# Minibinder design against a Herbaspirillum DUF2442 protein

The target was the DUF2442 domain-containing protein from Herbaspirillum.

Target sequence: MRWEVVELKQCGKYALQVRFRDGMEGSVRFLPSFFRGVFAELQDPAQFSRVRLVDGVVTWPGELDLAPDAMHDEIKRNGQWLLA

Starting binder: MVVIAFGMKPKDLTPEEIREFRRATWEYLLEEIEKLDDIEDLKARLKWYKKRLEKLLKLAFPKGSKDFKWFYEEFKEDFNILEKRVKEKEKKQ

In silico complex, binder last:
């Protein structure tokens, strides 16, 4: 699908740069308020840095991920996805 | 409006967290069905979330447990309705 992620790199303490199958690019940035519930442990920079791609999905250890279709939609609309 | 998919070890999730994920996923997908015209994209999104929710239940509950069966039937009914909405939209195009 066009909203599958094909390239991922960390571009800041709590920031990711992504490219999708359709060639669109953008950033995902995380405000401190986002790190709650199942995402709470990602506030630890060591845990956040373990991000990787799994079958077109931005994923962290423990089956934690971000929906690529929603990411694509937000980046298309705003140039970035700001998670709070 | 924004749905964040997640996963964790089964014993880390509460029934309330599972219900919240169900509610958020439902609201997101209904909105996308209203907004988007690309039927193949909509079908792929429904398929992706359906597989993700099944994985969540398998991680959260033993296979064949009462909780697994109860949540599975709830999710199945949700997706039956969503799939009907996509088919209805497809017929109008």
């Amino acid at each position: 699908m066009r909203w599958e992620v094909v390239e991922l790199k960390q571009c800041g303490k709590y920031a990711l740069q992504v490219r999708f199958r359709d060639g669109m690019e953008g950033s995902v940035r995380f405000l401190p308020s986002f790190f709650r519930g199942v995402f709470a442990e990602l506030q630890d920079p060591a845990q956040f840095s373990r991000v990787r791609l799994v079958d077109g999905v931005v994923t962290w250890p423990g089956e934690l991920d971000l929906a690529p279709d929603a990411m694509h939609d937000e980046i298309k609309r705003n140039g970035q996805w700001l998670l709070a | 409006m924004v749905v964040i998919a997640f996963g964790m070890k089964p014993k880390d999730l509460t029934p309330e967290e599972i219900r919240e994920f169900r509610r958020a996923t439902w609201e997101y997908l209904l909105e996308e069905i209203e907004k988007l015209d690309d039927i193949e994209d909509l079908k792929a999104r429904l398929k992706w979330y359906k597989k993700r929710l099944e994985k969540l239940l398998k991680l959260a509950f033993p296979k064949g447990s009462k909780d697994f069966k109860w949540f599975y039937e709830e999710f199945k009914e949700d997706f039956n309705i969503l799939e009907k909405r996509v088919k209805e939209k497809e017929k109008k195009q």

Every structure described here, and every gain, loss or lack of change in binding, was computed rather than measured.

## The second helix and the N-terminal strand

Step 1 was L13Y+W48Y+R52Q. Binder Leu13 grazed target Val38, Trp48 lay against target Trp3, Val57, Ala67 and Pro68, and Arg52 bonded to the target's Glu63 backbone and Asp65 carboxylate. Computed binding went down sharply. No reliable complex emerged, so the cause was uncertain, though shrinking an aromatic anchor while removing a salt bridge may have been too much.

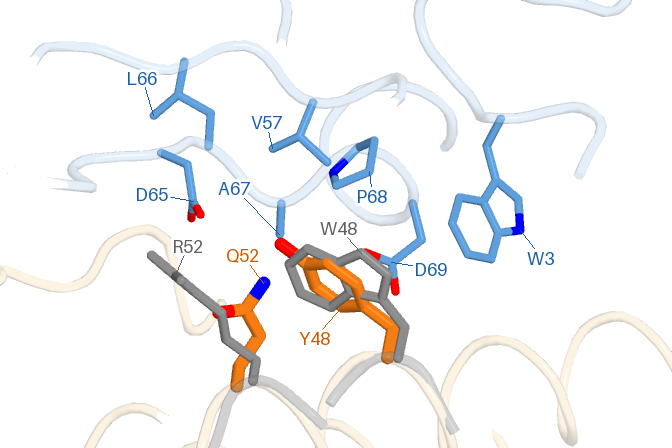
W48Y+R52Q near target Trp3, Asp65, Ala67 and Pro68, with old side chains gray, new ones orange and target residues blue. Throughout, dashed lines are the polar contacts of just the one model drawn; some don't hold up in repeat predictions, and the text doesn't count them.

Step 2, M8V, changed a binder strand residue that rested on target Val38. It was predicted to be neutral, and the starting binder remained the parent sequence. Valine only brushed target Gly62, suggesting that the methionine contact had contributed little.

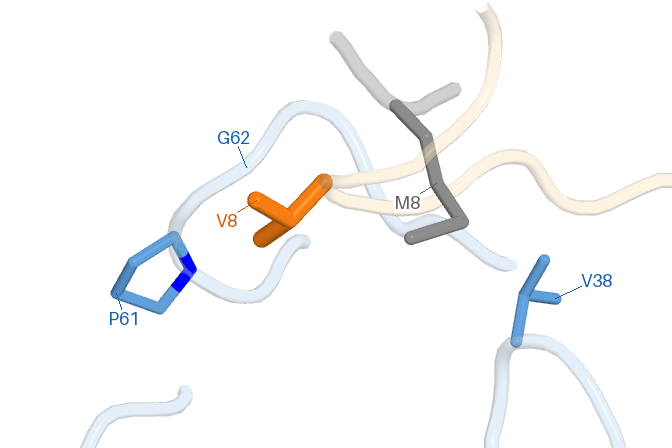
M8V with target Val38, Pro61 and Gly62.

Step 3 combined F6H+G7A+P10Y. Binder Phe6 skimmed target Phe39 and Glu63 through Asp65, Gly7 made a backbone hydrogen bond to target Glu63, and Pro10 had no lasting contact. The set was predicted to improve binding and became the parent sequence.

In a shifted pose, binder residues 6, 8 and 10 paired backbone to backbone with target Ala67, Asp65 and Glu63, respectively. His6 also met target Ala70 and Trp81, Ala7 met target Phe34 and Phe39, and Tyr10 lay over target Glu63 and Asp65, hydrogen bonding to the latter. Binder Lys9 and Lys11 reached target Leu64 and Glu63. Longer strand pairing probably explained the gain, perhaps helped by replacing proline, which has no amide hydrogen to donate.

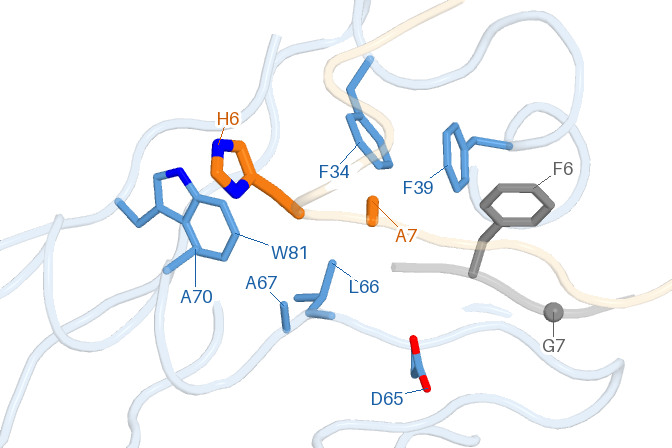
F6H+G7A with target Phe34, Phe39, Ala67, Ala70 and Trp81, the old binder overlaid on the new pose.

## The helical face

Step 4 introduced E17D+R45K+L59F. Binder Glu17 lightly touched target Val38, and Leu59 leaned on target Glu63. Arg45 contacted target Trp3 and formed salt bridges with target Asp69 and Asp73. The combination was predicted to be highly deleterious and was discarded. Lys45 and Phe59 kept those partners, while Asp17 lost its faint contact and binder Asp38 lost a salt bridge to target Arg2. These modest changes did not explain so large a drop.

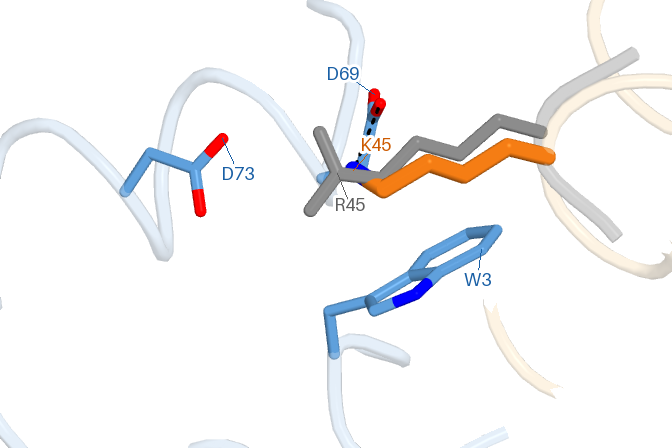
R45K with target Trp3, Asp69 and Asp73.

Step 5, L30E, altered a position in the binder's first helix with no steady target contact. It was predicted to be tolerated, without benefit, and was not kept. Glutamate also stayed clear of the target, which probably made its charge unimportant.

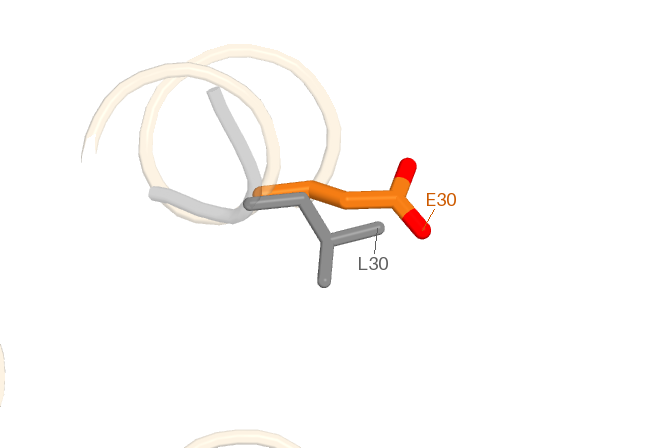
L30E, with no target residue near enough to show.

## The strand along target Glu63 to Ala67

Step 6 was I4L+H6Y+M8N. Binder Ile4 was off the interface, His6 engaged target Ala67, Ala70 and Trp81, and Met8 paired with the backbone of target Asp65. These substitutions were predicted to weaken binding greatly and were dropped. The pose moved, both backbone bonds disappeared, and binder Ala7 left target Phe34. Tyr6 and Asn8 made only glancing contacts, and Leu4 made none. Disrupted strand pairing was the likely cost.

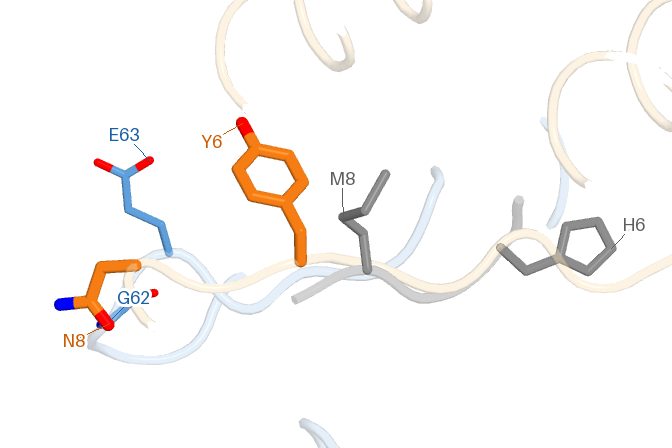
H6Y+M8N with target Gly62 and Glu63, the old binder overlaid on the new pose.

Step 7 brought Y10L+E17D+A44G. Binder Tyr10 bonded to target Glu63 and Asp65, Glu17 grazed target Val38, and Ala44 sat against target Met1. Computed binding went down steeply, leaving the parent sequence in place. Leu10 still touched target Glu63 but made neither hydrogen bond, and binder His6 and Ala7 lost target Trp81 and Phe34. The strand seemed to have loosened, though glycine could also have destabilized the second helix.

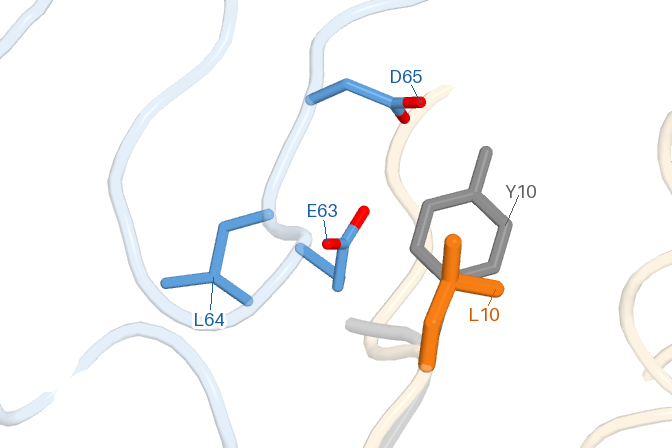
Y10L with target Glu63, Leu64 and Asp65.

In step 8, K9M+L13M+D38N, binder Lys9 had been lying on target Val38 and Leu64 and forming a salt bridge with target Glu41. Leu13 brushed target Val38, and Asp38 paired with target Arg2. The variant was predicted to impair binding and was set aside. Met9 kept only target Val38, the other new residues had no steady partner, and binder Tyr10 lost its backbone bond. Neutralizing both charges probably contributed, since methionine and asparagine cannot form salt bridges.

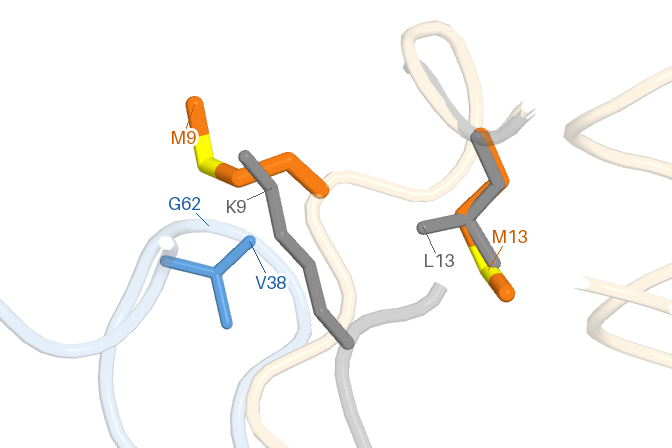
K9M+L13M with target Val38 and Gly62, the old binder overlaid on the new pose.

Step 9 was K9E+A44N+K55E. Binder Lys9 and Lys55 formed salt bridges with target Glu41 and Glu63, while Ala44 touched target Met1. The set was predicted to be severely damaging and was not adopted. Asn44 kept its contact, but both bridges vanished, Glu9 ended up by target Gly62, and binder His6 lost its site as the pose changed. Repulsion between the new glutamates and this acidic surface was a plausible cause.

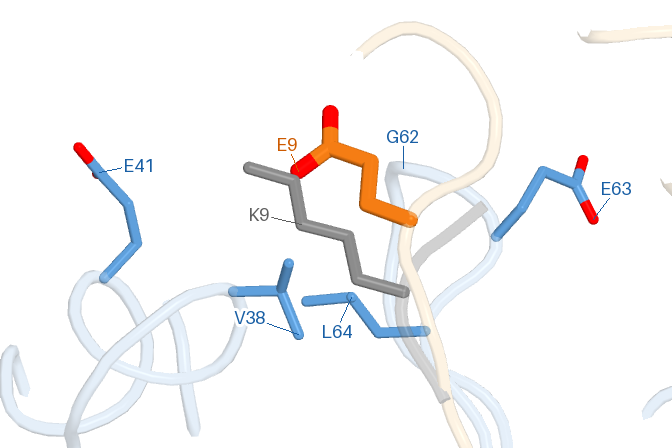
K9E with target Val38, Glu41, Gly62, Glu63 and Leu64.

Step 10 joined V2P+Y10G+K11A. Binder Val2 touched target Arg36, Tyr10 held target Glu63 and Asp65, and Lys11 lay along target Glu63. Computed binding went down, and the parent sequence was retained. Gly10 and Ala11 came off the target, Pro2 just reached target Trp81, and binder His6 lost its usual partners in a new pose. Trimming the side chains at one end of the paired segment may have unseated the other.

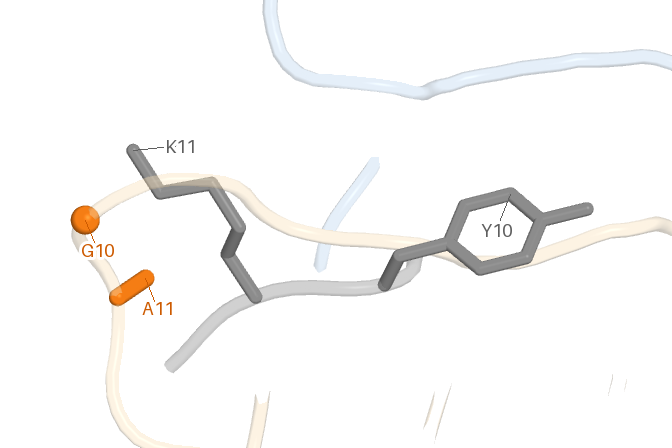
Y10G+K11A, the old binder overlaid on the new pose, with no target residue near enough to show.

Step 11 made A7D+D41E+Y49M. Binder Ala7 faced target Phe34 and Phe39, Asp41 bonded to target Arg2 and Trp3, and Tyr49 contacted target Ala67 and hydrogen bonded to target Asp69. A large deleterious effect was predicted, so none was kept. The complex could not be modelled with confidence. Burying a carboxylate against phenylalanines is generally costly, making A7D a suspect, though methionine also lacked the tyrosine hydroxyl.

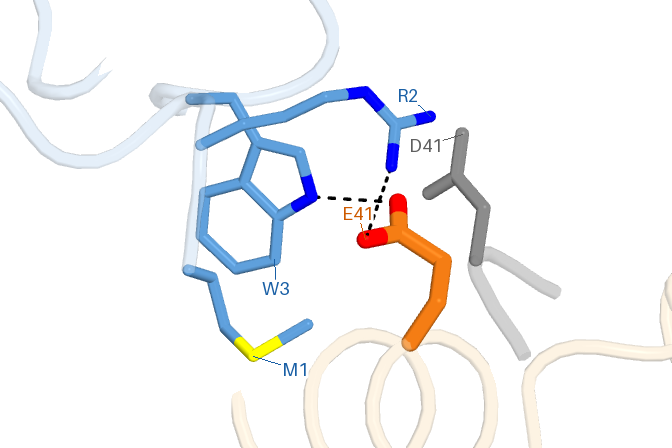
D41E with target Met1, Arg2 and Trp3.

Step 12 was A5V+M8L+R52I. Binder Ala5 had no steady contact, while Met8 and Arg52 both engaged target Asp65, through a backbone bond and a salt bridge. The substitutions were predicted to impair binding heavily and were rejected. Leu8 preserved the backbone bond and Val5 stayed free, but Ile52 lost the target altogether. The missing salt bridge was the most likely cause, although it was not tested alone.

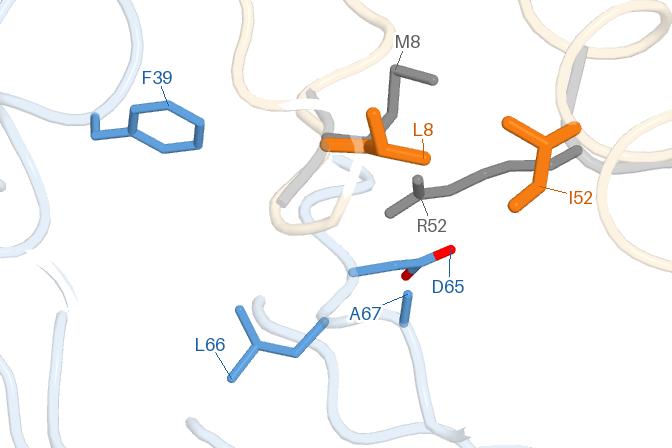
M8L+R52I with target Phe39, Asp65, Leu66 and Ala67.

## The N-terminal loop and the patch around target Trp3

Step 13, V3N, replaced a binder loop residue with no steady target contact. It was predicted to be beneficial and entered the parent sequence. Asn3 made no contact either, but binder Val2 gained target Leu83, His6 settled against target Ala67, and Ala44 reached target Trp3. Binder Tyr49 left target Ala67, and Lys35 moved away from the like charge of target Arg77. The effect appeared indirect, perhaps because asparagine allowed a different loop shape.

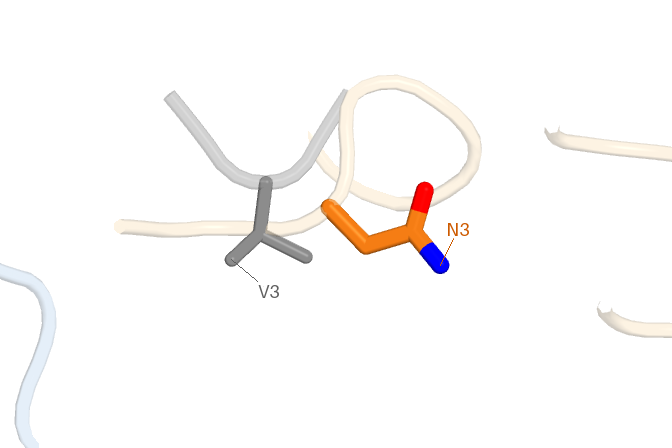
V3N, with no target residue near enough to show.

Step 14 was H6Y+M8F+A44Y. Binder His6 and Met8 paired with the backbone of target Ala67 and Asp65, and Ala44 touched target Met1 and Trp3. Computed binding went down a long way, and the parent sequence stood. Tyr6 moved to target Phe34, Phe39 and Leu83, Phe8 met target Val38, and Tyr44 added a hydrogen bond to target Glu4. However, binder residues 6, 8 and 10 lost their backbone bonds, and Ala7 took over target Asp65. The larger rings had apparently pushed the strand out of register.

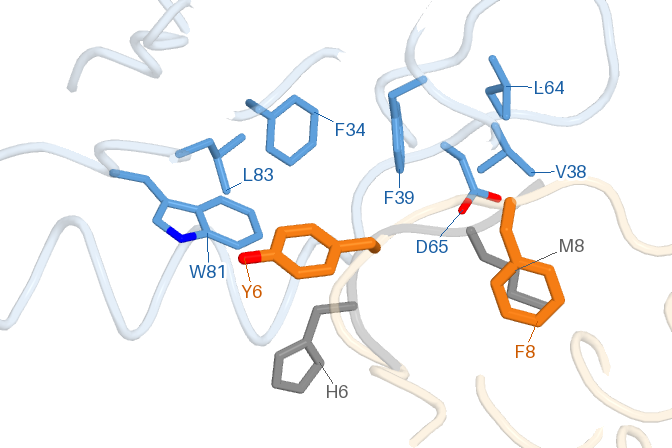
H6Y+M8F with target Phe34, Val38, Phe39, Asp65, Trp81 and Leu83.

Step 15 combined M8A+E32L+W48L. Binder Met8 bonded to target Asp65 through its backbone, Glu32 sat near the like charge of target Asp73, and Trp48 covered target Trp3, Val57, Ala67 and Pro68. Together they were predicted to strengthen binding and were carried forward.

Ala8 kept the backbone bond, and Leu32 made no target contact. Leu48 fitted against target Trp3, Pro68 and Asp69, and binder Arg52 now reached target Ala67, though Asp41 lost its hydrogen bond to target Trp3. Reduced repulsion and a closer helix fit were both possible reasons, and the three substitutions could not be separated.

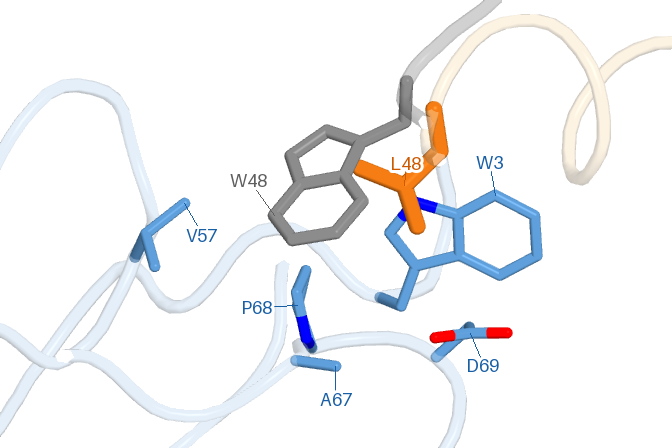
W48L with target Trp3, Val57, Ala67, Pro68 and Asp69.

## Around target Glu63, Asp65 and Asp69

Step 16 was Y10N alone, at the binder residue that lay across target Glu63 and Asp65 and hydrogen bonded to both. It was predicted to be very damaging and was not kept. Asn10 merely grazed target Glu41, the pose shifted, and binder His6 lost target Ala67. As with leucine and glycine, the backbone bond went too, suggesting that tyrosine's broad ring and hydroxyl held the strand in position.

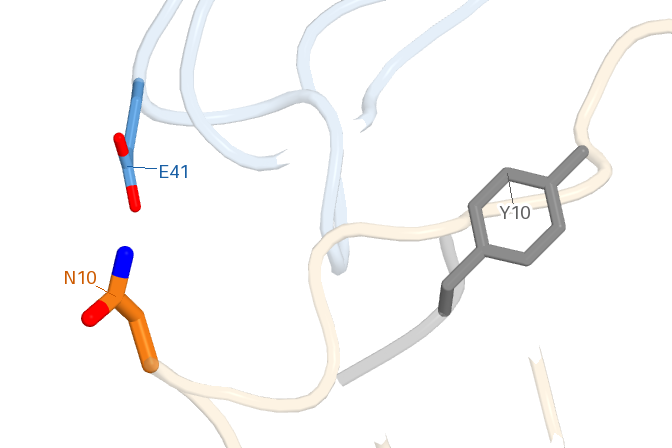
Y10N with target Glu41, the old binder overlaid on the new pose.

Step 17 was E17K+Y49F+K55H. Binder Glu17 skimmed target Val38, Tyr49 hydrogen bonded to target Asp69, and Lys55 formed a salt bridge with target Glu63. The variant was predicted to weaken binding substantially and was discarded. Lys17 had no partner, Phe49 only brushed target Ala67 and Asp69, and His55 offered a hydrogen bond in place of the bridge. Losing a hydroxyl and a positive charge beside these carboxylates probably mattered.

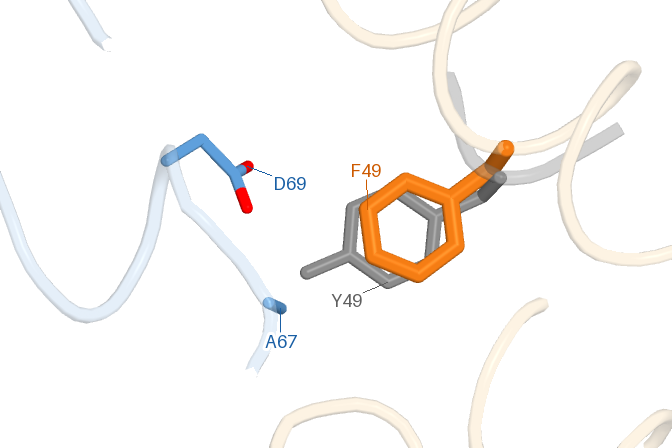
Y49F with target Ala67 and Asp69.

Step 18 was Y28A+R45M+L48Q. Binder Tyr28 hydrogen bonded to target Asp69, Arg45 bridged target Asp69 and Asp73, and Leu48 contacted target Trp3, Pro68 and Asp69. Computed binding went down drastically, and the parent sequence was unchanged. No dependable pose remained to inspect, but stripping polar partners from Asp69 while placing an amide in a hydrophobic patch could have undone the helical contact.

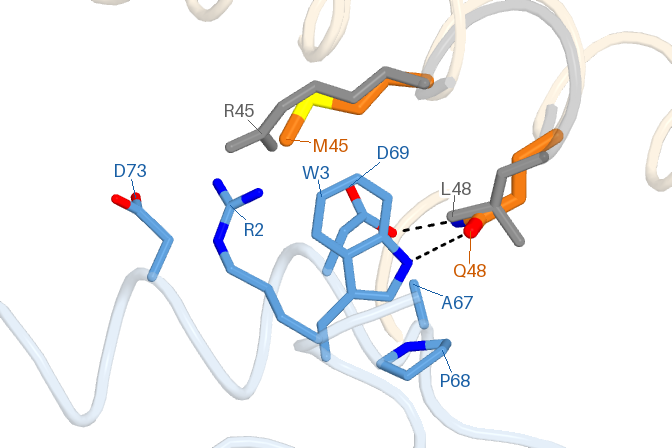
L48Q+R45M with target Arg2, Trp3, Pro68, Asp69 and Asp73.

## What the target wants from a binder

The best design came from step 15 and carried V3N+F6H+G7A+M8A+P10Y+E32L+W48L. It had a confidently modelled interface and was predicted to bind far better than the start.

Final binder: MVNIAHAAKYKDLTPEEIREFRRATWEYLLELIEKLDDIEDLKARLKLYKKRLEKLLKLAFPKGSKDFKWFYEEFKEDFNILEKRVKEKEKKQ

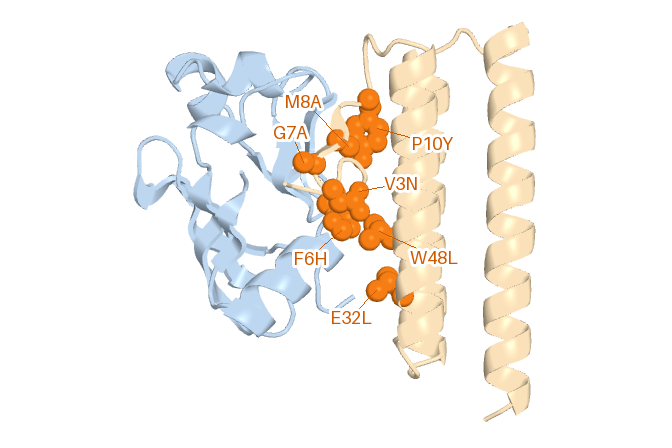
The final complex, with the target pale blue, the binder pale orange and side chains that differ from the start as orange spheres.

The predictions favored a binder strand paired through residues 6, 8 and 10 with target Ala67, Asp65 and Glu63. Tyr10 had the clearest support. Histidine suited position 6 beside target Trp81, alanine suited position 7 against the phenylalanines, and alanine sufficed at 8. Lys9 supplied a charge for target Glu41, and Asn3 helped without touching the target.

On the helices, they favored a nonpolar Leu48 against target Trp3 and Pro68, with Ala44 nearby. Binder Arg45, Arg52 and Lys55 matched the target's acidic residues, Tyr28 and Tyr49 gave hydroxyls to target Asp69, and Asp41 paired with target Arg2.

The predictions argued against replacing Tyr10 and, less certainly because these substitutions came in groups, against tyrosine at 6, acidic residues at 7, 9 or 55, glutamine at 48, and removing the salt bridges. Extra side-chain contacts were not favored when they came at the cost of the strand's register.